Designing an antibody Fv against a HicA family toxin

The starting design is an antibody Fv modelled against an addiction module toxin of the HicA family from Candidatus Wolfebacteria. It sits across the target's N-terminus and a neighbouring helix. All structures and binding outcomes here are computed predictions, not measurements.

Target sequence: MKKLFVNTKSTSSSELEHIARKCDFRVVQGKKHTKIETTDGVFITTVPRHAKIKREVAKEIVKRMNEHGAGIEYI

Starting design: VH: EVKLVESGGGLVQPGGSLRLSCATSGFEFEYSRMAWVRQPPGKALEWLAFIDDGPDITTTDYSASVKGRFTISRDNSQSILYLQMNTLRAEDSATYYCARVRFMLFAFAYWGQGTLVTVSA VL: QVLMTQTPLSLPVSLGDQASISCRSSQSLLDSNGNNLLEWYLQKPGQSPKLLIYKASNRASGVPDRFSGSGSGTDFTLKISRVEAEDLGVYYCFQNLHSPYTFGGGTKLEIK

Predicted structure:
């Protein structure tokens, strides 16, 4: 079965939010930032609203989702 | 709560076609991997197909027994999964289930009640 | 294609017995992350299948703790510590590592 994958060199807020929803995380829109939470409301991380996200920021977002069991592969 | 309801089964002649539908509710359908699984009367379960939407492309996979004859598709705006079955054979007679895969489990977490397809000569 | 062999085909039991069901795969089901991609399903008479165990040993939500899965690689076991009437039906293993993904032939748990 194909695993979830993120190329952190070339990702967007939209892609990371899509991945989060596939993992059954909640994606909550705030004023300046999007939040990712577990289904029972535990905070995971925030996602900046950009068409291109800096690689190190994208890595941190994926790592925090993986700490909650997402199992996302990334480069 | 999560609900999956198959429809479109029935009696069809060999060589015929049917389109099955799976109406869904209670989850974010467009972000879920969906599957079709069948069971001939009194026999084992058989996986048929997966469909999964990525941000850019849709990916599908098929069992060898149906590849080229069956097409899995989805309408995310209506939250409906489809199975187009062409060139039907007697061995395709089965109850057809739709199922939702949860990515963190890599498993069929939710199943519909099934729809019966009978292919009779 | 991965062949999934379940034994026994039929398992007659008395209520309260332990039950043990074997599933053997023709290829390793261990993925690159160290997970065994092997599932167990129960189909009760007249019902749709229900997920019991995922990734060889994890119980799905709402599954009683009398069910346990074990094994790795090619040899897997489902155990029921005390069989209850609601446990009767057909048990299937399923592998989802190697396309095309395949079910075992089933094991019917039934009353002696």
């Amino acid at each position: 079965m194909k695993k979830l994958f993120v190329n952190t060199k070339s990702t967007s807020s939209s892609e990371l939010e899509h991945i989060a929803r596939k993992c059954d995380f909640r994606v909550v829109q705030g004023k300046k930032h999007t939040k990712i939470e577990t289904t029972d409301g535990v905070f995971i991380t925030t996602v900046p609203r950009h068409a291109k996200i800096k690689r190190e920021v994208a890595k941190e977002i994926v790592k925090r989702m993986n700490e909650h069991g997402a199992g996302i592969e990334y480069i | 709560e999560v609900k999956l309801v198959e429809s479109g089964g029935g009696l069809v002649q060999p060589g015929g076609s049917l389109r099955l539908s799976c109406a869904t509710s209670g989850f974010e359908f467009e972000y879920s991997r969906m599957a079709w699984v069948r069971q001939p009367p009194g026999k084992a379960l058989e996986w048929l197909a997966f469909i999964d939407d990525g941000p850019d492309i849709t990916t599908t996979d098929y069992s060898a027994s149906v590849k080229g004859r069956f097409t899995i598709s989805r309408d995310n705006s209506q939250s409906i999964l489809y199975l187009q079955m062409n060139t039907l054979r007697a061995e395709d007679s089965a109850t057809y289930y739709c199922a939702r895969v949860r990515f963190m489990l890599f498993a069929f977490a939710y199943w519909g009640q099934g729809t019966l397809v009978t292919v009779s000569a | 294609q991965v062949l999934m062999t379940q034994t026994p085909l039929s398992l007659p039991v008395s209520l309260g017995d332990q039950a043990s069901i074997s599933c053997r795969s023709s290829q390793s089901l261990l993925d690159s992350n160290g997970n065994n991609l092997l599932e167990w399903y129960l189909q009760k008479p007249g019902q749709s299948p229900k997920l019991l165990i995922y990734k060889a040993s994890n119980r799905a939500s709402g599954v009683p703790d009398r069910f346990s899965g074990s094994g790795s690689g090619t040899d897997f076991t489902l155990k029921i510590s005390r069989v209850e009437a609601e446990d009767l039906g057909v048990y299937y293993c399923f592998q989802n590592l190697h396309s095309p993904y395949t079910f075992g032939g089933g094991t019917k748990l039934e009353i002696k």

The prefixes H: and L: mark the binder's heavy and light chains, and residues without a prefix belong to the target. Numbering runs sequentially along each chain.

The target's M1 lies among H:R33, H:F50, H:V101, H:F106, L:N96 and L:Y101. On the helix, H:Y31 rests against H18, R21 and K22, while H:F103 and H:M104 cover nearby residues, including L4 and F25. Salt bridges join H:E28 to R21, H:D52 to K22, L:D31 to K3, and both H:R100 and H:R102 to D24. Each edit is made on the best design so far and compared with it.

Problem: Is predicted binding better after L:D31Y, or not?

Solution: Not better; about the same. In CDR-L1, the aspartate's salt bridge to K3 gives way to a tyrosine that lies against K3 and E73 and hydrogen bonds to E73. The new contacts may offset the lost charge pair. The edit is not kept.

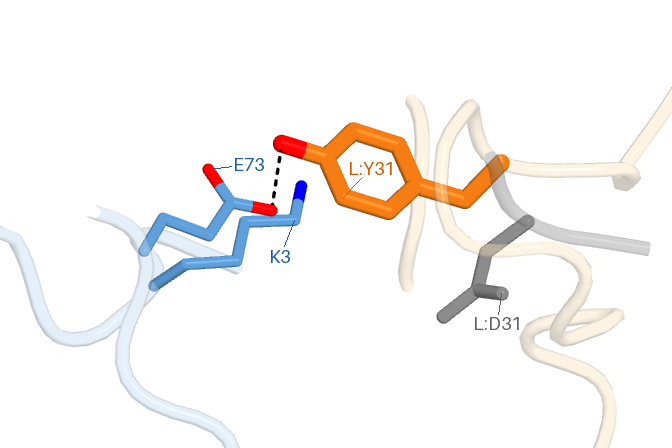
L:D31Y beside target K3 and E73, with the old side chain gray, the new one orange and target residues blue. Dashes in these pictures mark polar contacts in a single prediction; the text counts only contacts that most of the models share.

Problem: We would like to know where H:R102Y stands against the best design so far.

Solution: It is a predicted downgrade. Tyrosine at this CDR-H3 position still touches D24 but cannot form arginine's salt bridge. A neutral ring is probably a poorer neighbour for the carboxylate than a positive side chain. Arginine stays.

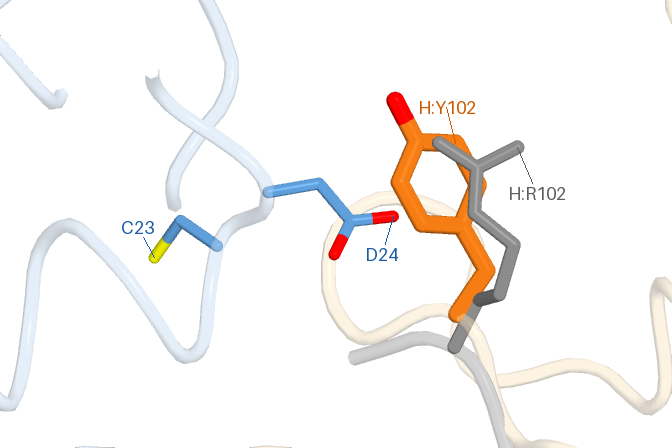
H:R102Y beside target C23 and D24.

Problem: For predicted binding, is H:Y31W an upgrade or a downgrade?

Solution: A large downgrade. The CDR-H1 tyrosine lies against H18, R21 and K22, whereas the tryptophan design cannot be placed reliably on the target. The larger ring may not fit against the helix, though there are no dependable new contacts to confirm this. The edit is dropped.

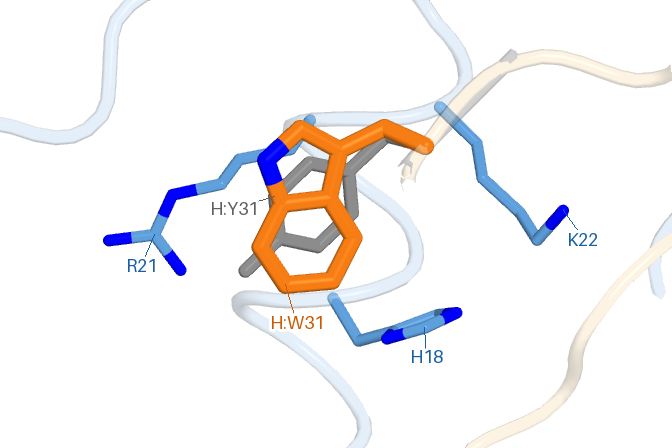
H:Y31W with target H18, R21 and K22.

Problem: What's the binding verdict on H:R33N?

Solution: Unfavorable: weaker predicted binding. The CDR-H1 arginine rests on M1 and hydrogen bonds to the K2 backbone. Asparagine bonds to K22 instead and is probably too short to do the old job. Elsewhere, H:F103 picks up K3 and H:M104 picks up A70, but H:D56 comes close to the like-charged E15. Arginine is retained.

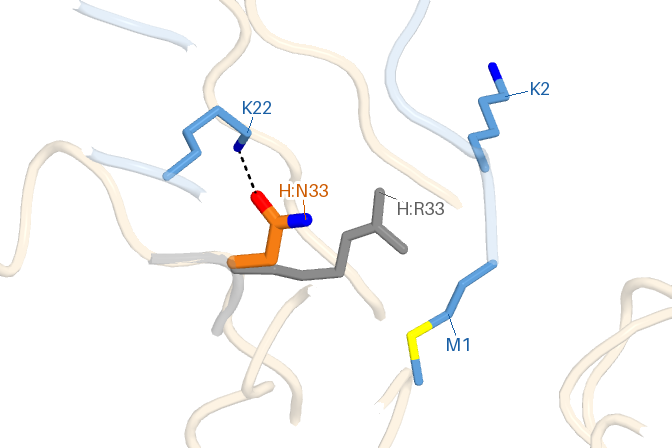
H:R33N with target M1, K2 and K22.

Problem: Is L:Y101A worth pursuing for binding?

Solution: Not for binding; the prediction is about unchanged. The CDR-L3 tyrosine touches M1 and hydrogen bonds to its backbone, while alanine makes no lasting contact. A new hydrogen bond from L:S32 to E73 may compensate, or the other residues around M1 may suffice. The edit is not carried forward.

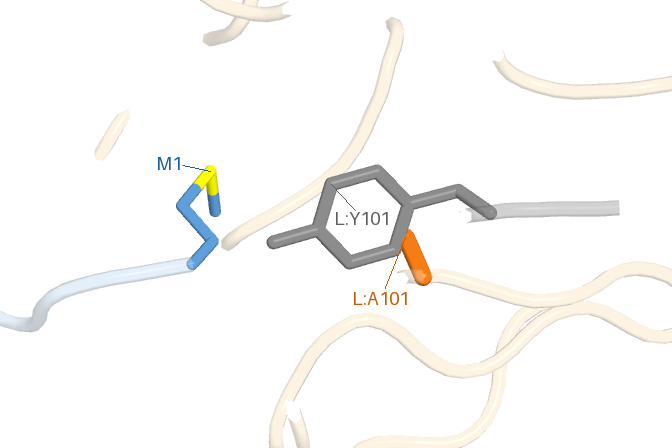
L:Y101A with target M1.

Problem: How would L:D31P change the binder's engagement with the target?

Solution: It greatly weakens predicted engagement. The K3 salt bridge goes, and proline has no stable contact of its own. H:R33 also loses its bond to the K2 backbone and H:F106 leaves K3, although H:M104 gains A70. Since tyrosine gives up the same bridge harmlessly, the likely trouble is that proline offers nothing in return and may distort CDR-L1. The edit is discarded.

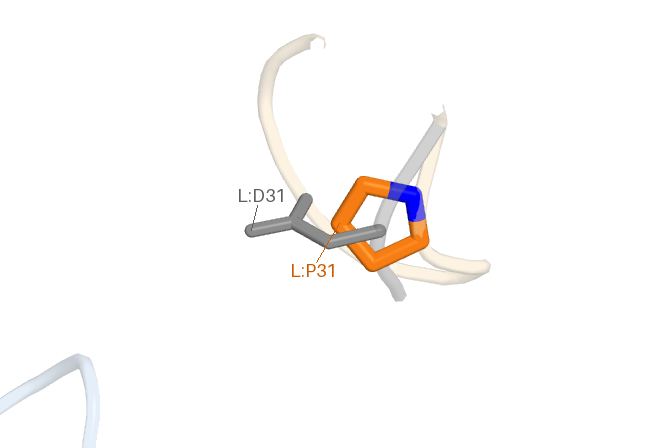
L:D31P, with the old binder laid onto the new pose.

Problem: Is predicted binding better after H:D53Y, or not?

Solution: Not. It's far worse. This CDR-H2 aspartate makes a backbone hydrogen bond with K22, and with tyrosine no trustworthy binding arrangement emerges. A backbone contact can still depend on the side chain, which here may help shape the loop. Aspartate stays.

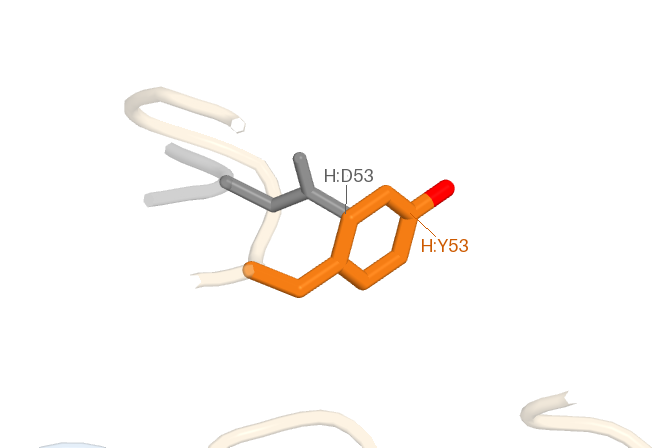
A close-up of H:D53Y.

Problem: We would like to know how H:Y31D compares with the best design so far.

Solution: It is a large predicted downgrade. Aspartate might seem a natural partner for R21 and K22, yet replacing the ring that lies on them leaves the binder's placement uncertain. With tryptophan also failing, the site appears to favor tyrosine's particular shape over either charge or extra bulk. The edit is dropped.

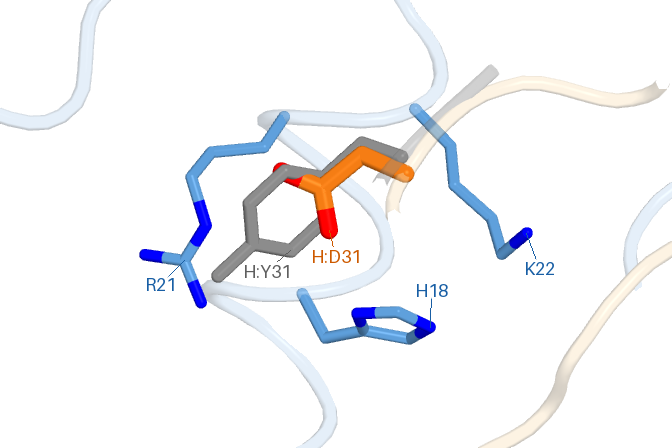
H:Y31D with target H18, R21 and K22.

Problem: For predicted binding, is H:R33E an upgrade or a downgrade?

Solution: A downgrade. Glutamate abandons M1 and K2 to lie against K22 in a salt bridge. That lysine's partners reshuffle: H:Y31 and H:D52 lose their hold on it, while H:D53 trades its backbone bond for packing and a salt bridge, and also bonds to H18. As with asparagine, reaching K22 seems not to repay leaving the N-terminus. The starting design remains the best so far.

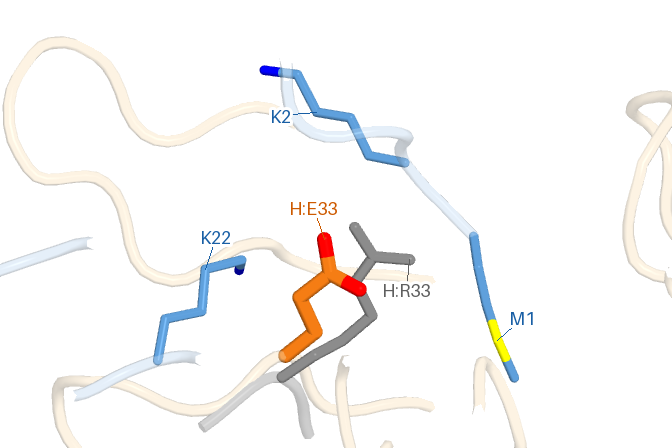
H:R33E with target M1, K2 and K22.

Problem: What's the binding verdict on H:F50Y?

Solution: Favorable: stronger predicted binding. Either ring at this CDR-H2 position rests against M1, so the contacts in this design do not explain the gain. Tyrosine's added hydroxyl may suit the polar target backbone nearby. The edit is carried forward.

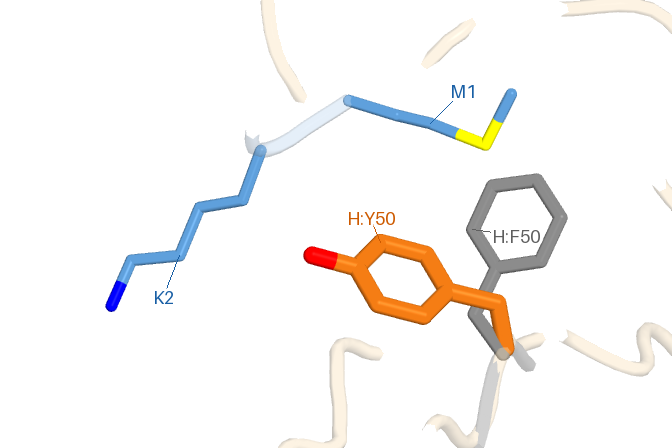
H:F50Y with target M1 and K2.

Problem: Is H:G54Y worth pursuing for binding?

Solution: Yes, it is predicted to bind better. The CDR-H2 glycine only grazes H18, whereas tyrosine lies against K22. H:Y31 also gains a backbone hydrogen bond with K22, and H:F108 reaches M1. The ring plausibly fills empty space along the lysine's hydrocarbon stem. The best design so far becomes H:F50Y/G54Y.

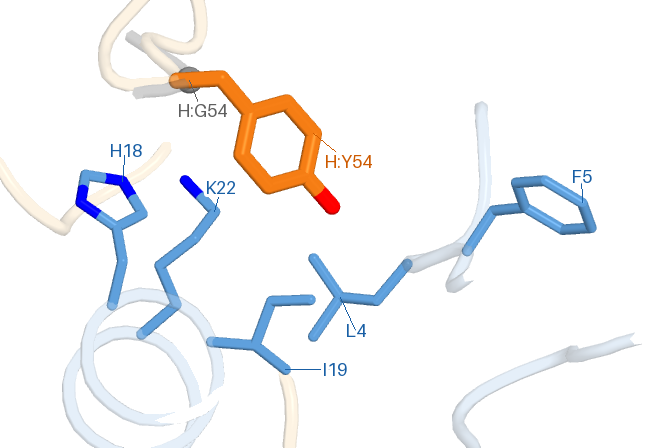
H:G54Y with target L4, F5, H18, I19 and K22.

Problem: How would L:N96D change the binder's engagement with the target?

Solution: It weakens predicted engagement. Both residues at this CDR-L3 position touch M1 and bond to it backbone to backbone, so the differences lie elsewhere. H:Y50 loses a hydrogen bond to the K2 backbone that it makes in the best design so far, and H:F106 leaves K2. H:Y54 trades K22 for a bond to the F5 backbone, and H:M104 gains C23. A charge in the close quarters around M1 may unsettle the fit. Asparagine stays.

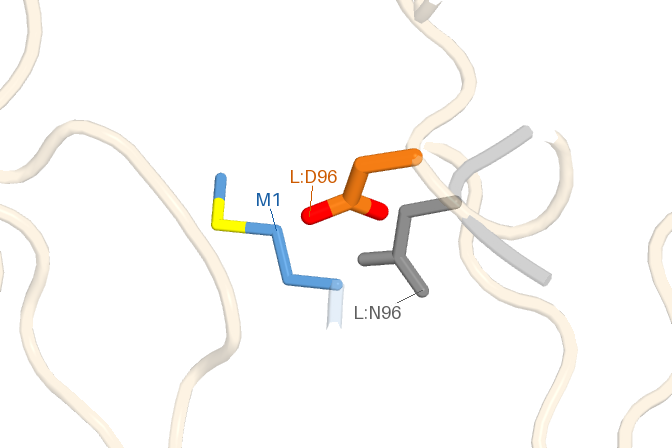
L:N96D with target M1.

Problem: Is predicted binding better after L:N33S, or not?

Solution: Not better; essentially unchanged. The CDR-L1 asparagine only brushes K3 and E73, and serine brushes E73 alone. H:Y31 loses its backbone bond with K22 and L:D31 its packing against K3, while H:M104 gains C23. The position seems peripheral enough to tolerate either small polar residue. The edit is not kept.

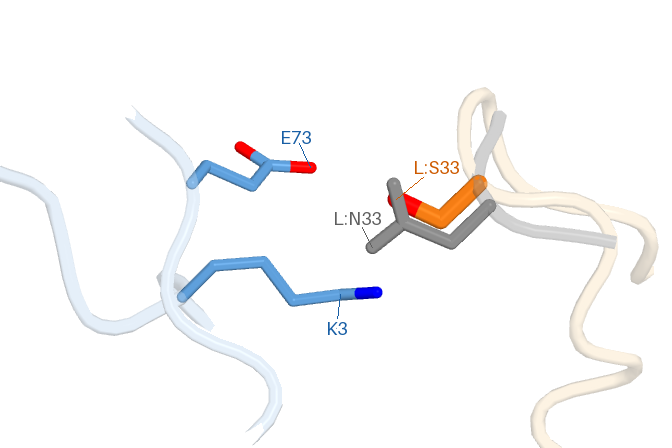
L:N33S with target K3 and E73.

Problem: We would like to know which way, if any, H:D53T moves predicted binding.

Solution: It is a large predicted downgrade. In the best design so far, aspartate makes backbone hydrogen bonds with H18 and K22, which threonine hardly reaches. The losses spread, as H:Y50 and H:F106 let go of K2 and H:F108 leaves M1, though H:M104 gains C23. Together with the tyrosine result, this suggests that aspartate supports a CDR-H2 shape on which the wider interface depends. The edit is discarded.

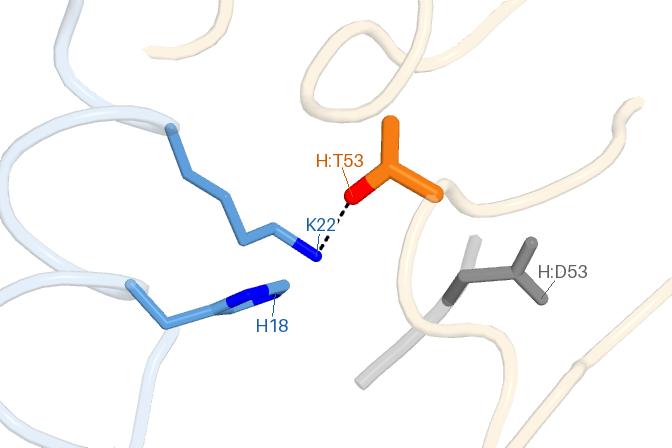
H:D53T with target H18 and K22.

Problem: For predicted binding, is H:R102K an upgrade or a downgrade?

Solution: An upgrade. The contacts do not explain it: lysine only skims D24 where arginine forms a salt bridge, and L:D31 loses its packing against K3. Since tyrosine fares worse here, a flexible positive side chain near D24 may matter more than a direct bridge, which H:R100 still supplies. The edit is carried forward.

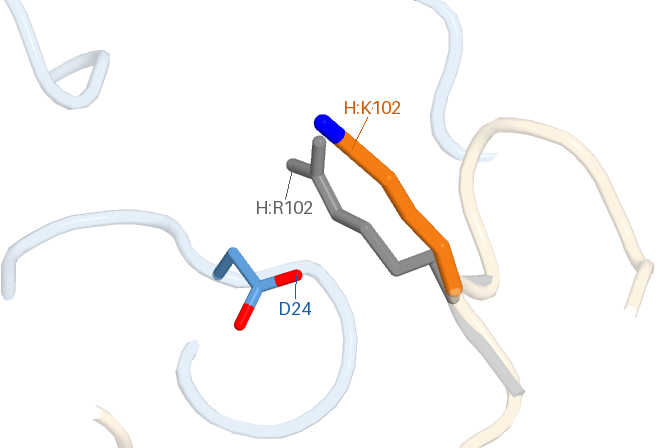
H:R102K with target D24.

Problem: What's the binding verdict on H:Y50F?

Solution: Unfavorable: much weaker predicted binding. Restoring phenylalanine keeps the ring against M1 but removes the hydrogen bond to the K2 backbone. H:F108 also leaves M1, and L:N33 loses a hydrogen bond to E73. The two designs differ only by a hydroxyl, which probably helps hold the target's N-terminus in place. Tyrosine stays.

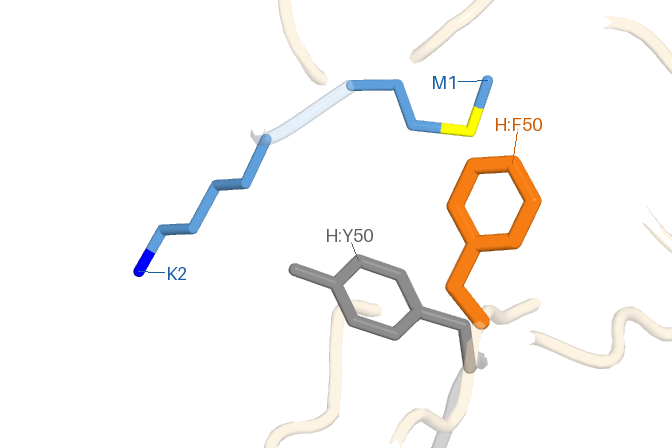
H:Y50F with target M1 and K2.

The best design overall is H:F50Y/G54Y/R102K, with the light chain unchanged. It is predicted to bind far better than the start, and its interface is modelled with confidence.

Final design: VH: EVKLVESGGGLVQPGGSLRLSCATSGFEFEYSRMAWVRQPPGKALEWLAYIDDYPDITTTDYSASVKGRFTISRDNSQSILYLQMNTLRAEDSATYYCARVKFMLFAFAYWGQGTLVTVSA VL: QVLMTQTPLSLPVSLGDQASISCRSSQSLLDSNGNNLLEWYLQKPGQSPKLLIYKASNRASGVPDRFSGSGSGTDFTLKISRVEAEDLGVYYCFQNLHSPYTFGGGTKLEIK

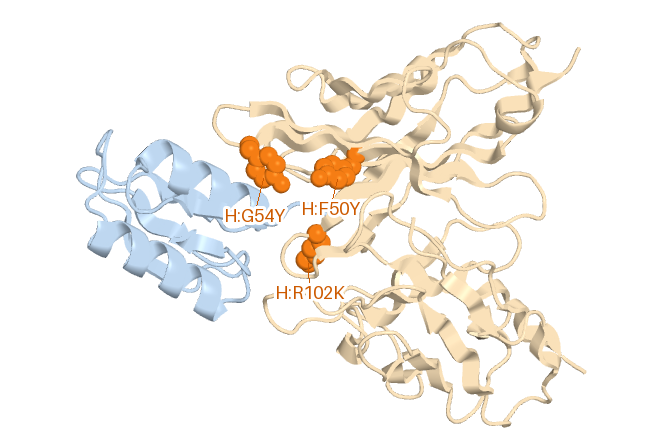
The whole final complex, with the target pale blue, the binder pale orange and the side chains that differ from the start as orange spheres.

The predictions favor a binder that holds both the target's N-terminus and its helix around K22. At the N-terminus, that means nonpolar side chains around M1, as H:V101, H:F106 and H:F108 provide, plus residues that lie on M1 while hydrogen bonding to the K2 backbone, namely H:R33 and H:Y50. Neutral L:N96 is preferred to aspartate.

Along the helix, the predictions favor the tyrosine rings of H:Y31 and H:Y54 and the aspartate H:D53, with acidic H:E28 and H:D52 pairing with R21 and K22. Near D24 they favor positive charge, with H:K102 beside the bridging H:R100. The light chain offers some latitude, since L:D31Y, L:N33S and L:Y101A each change little.

They disfavor proline in place of L:D31, tryptophan or aspartate in place of H:Y31, tyrosine or threonine in place of H:D53, tyrosine at H:102, and edits that turn H:33 away from the N-terminus toward K22.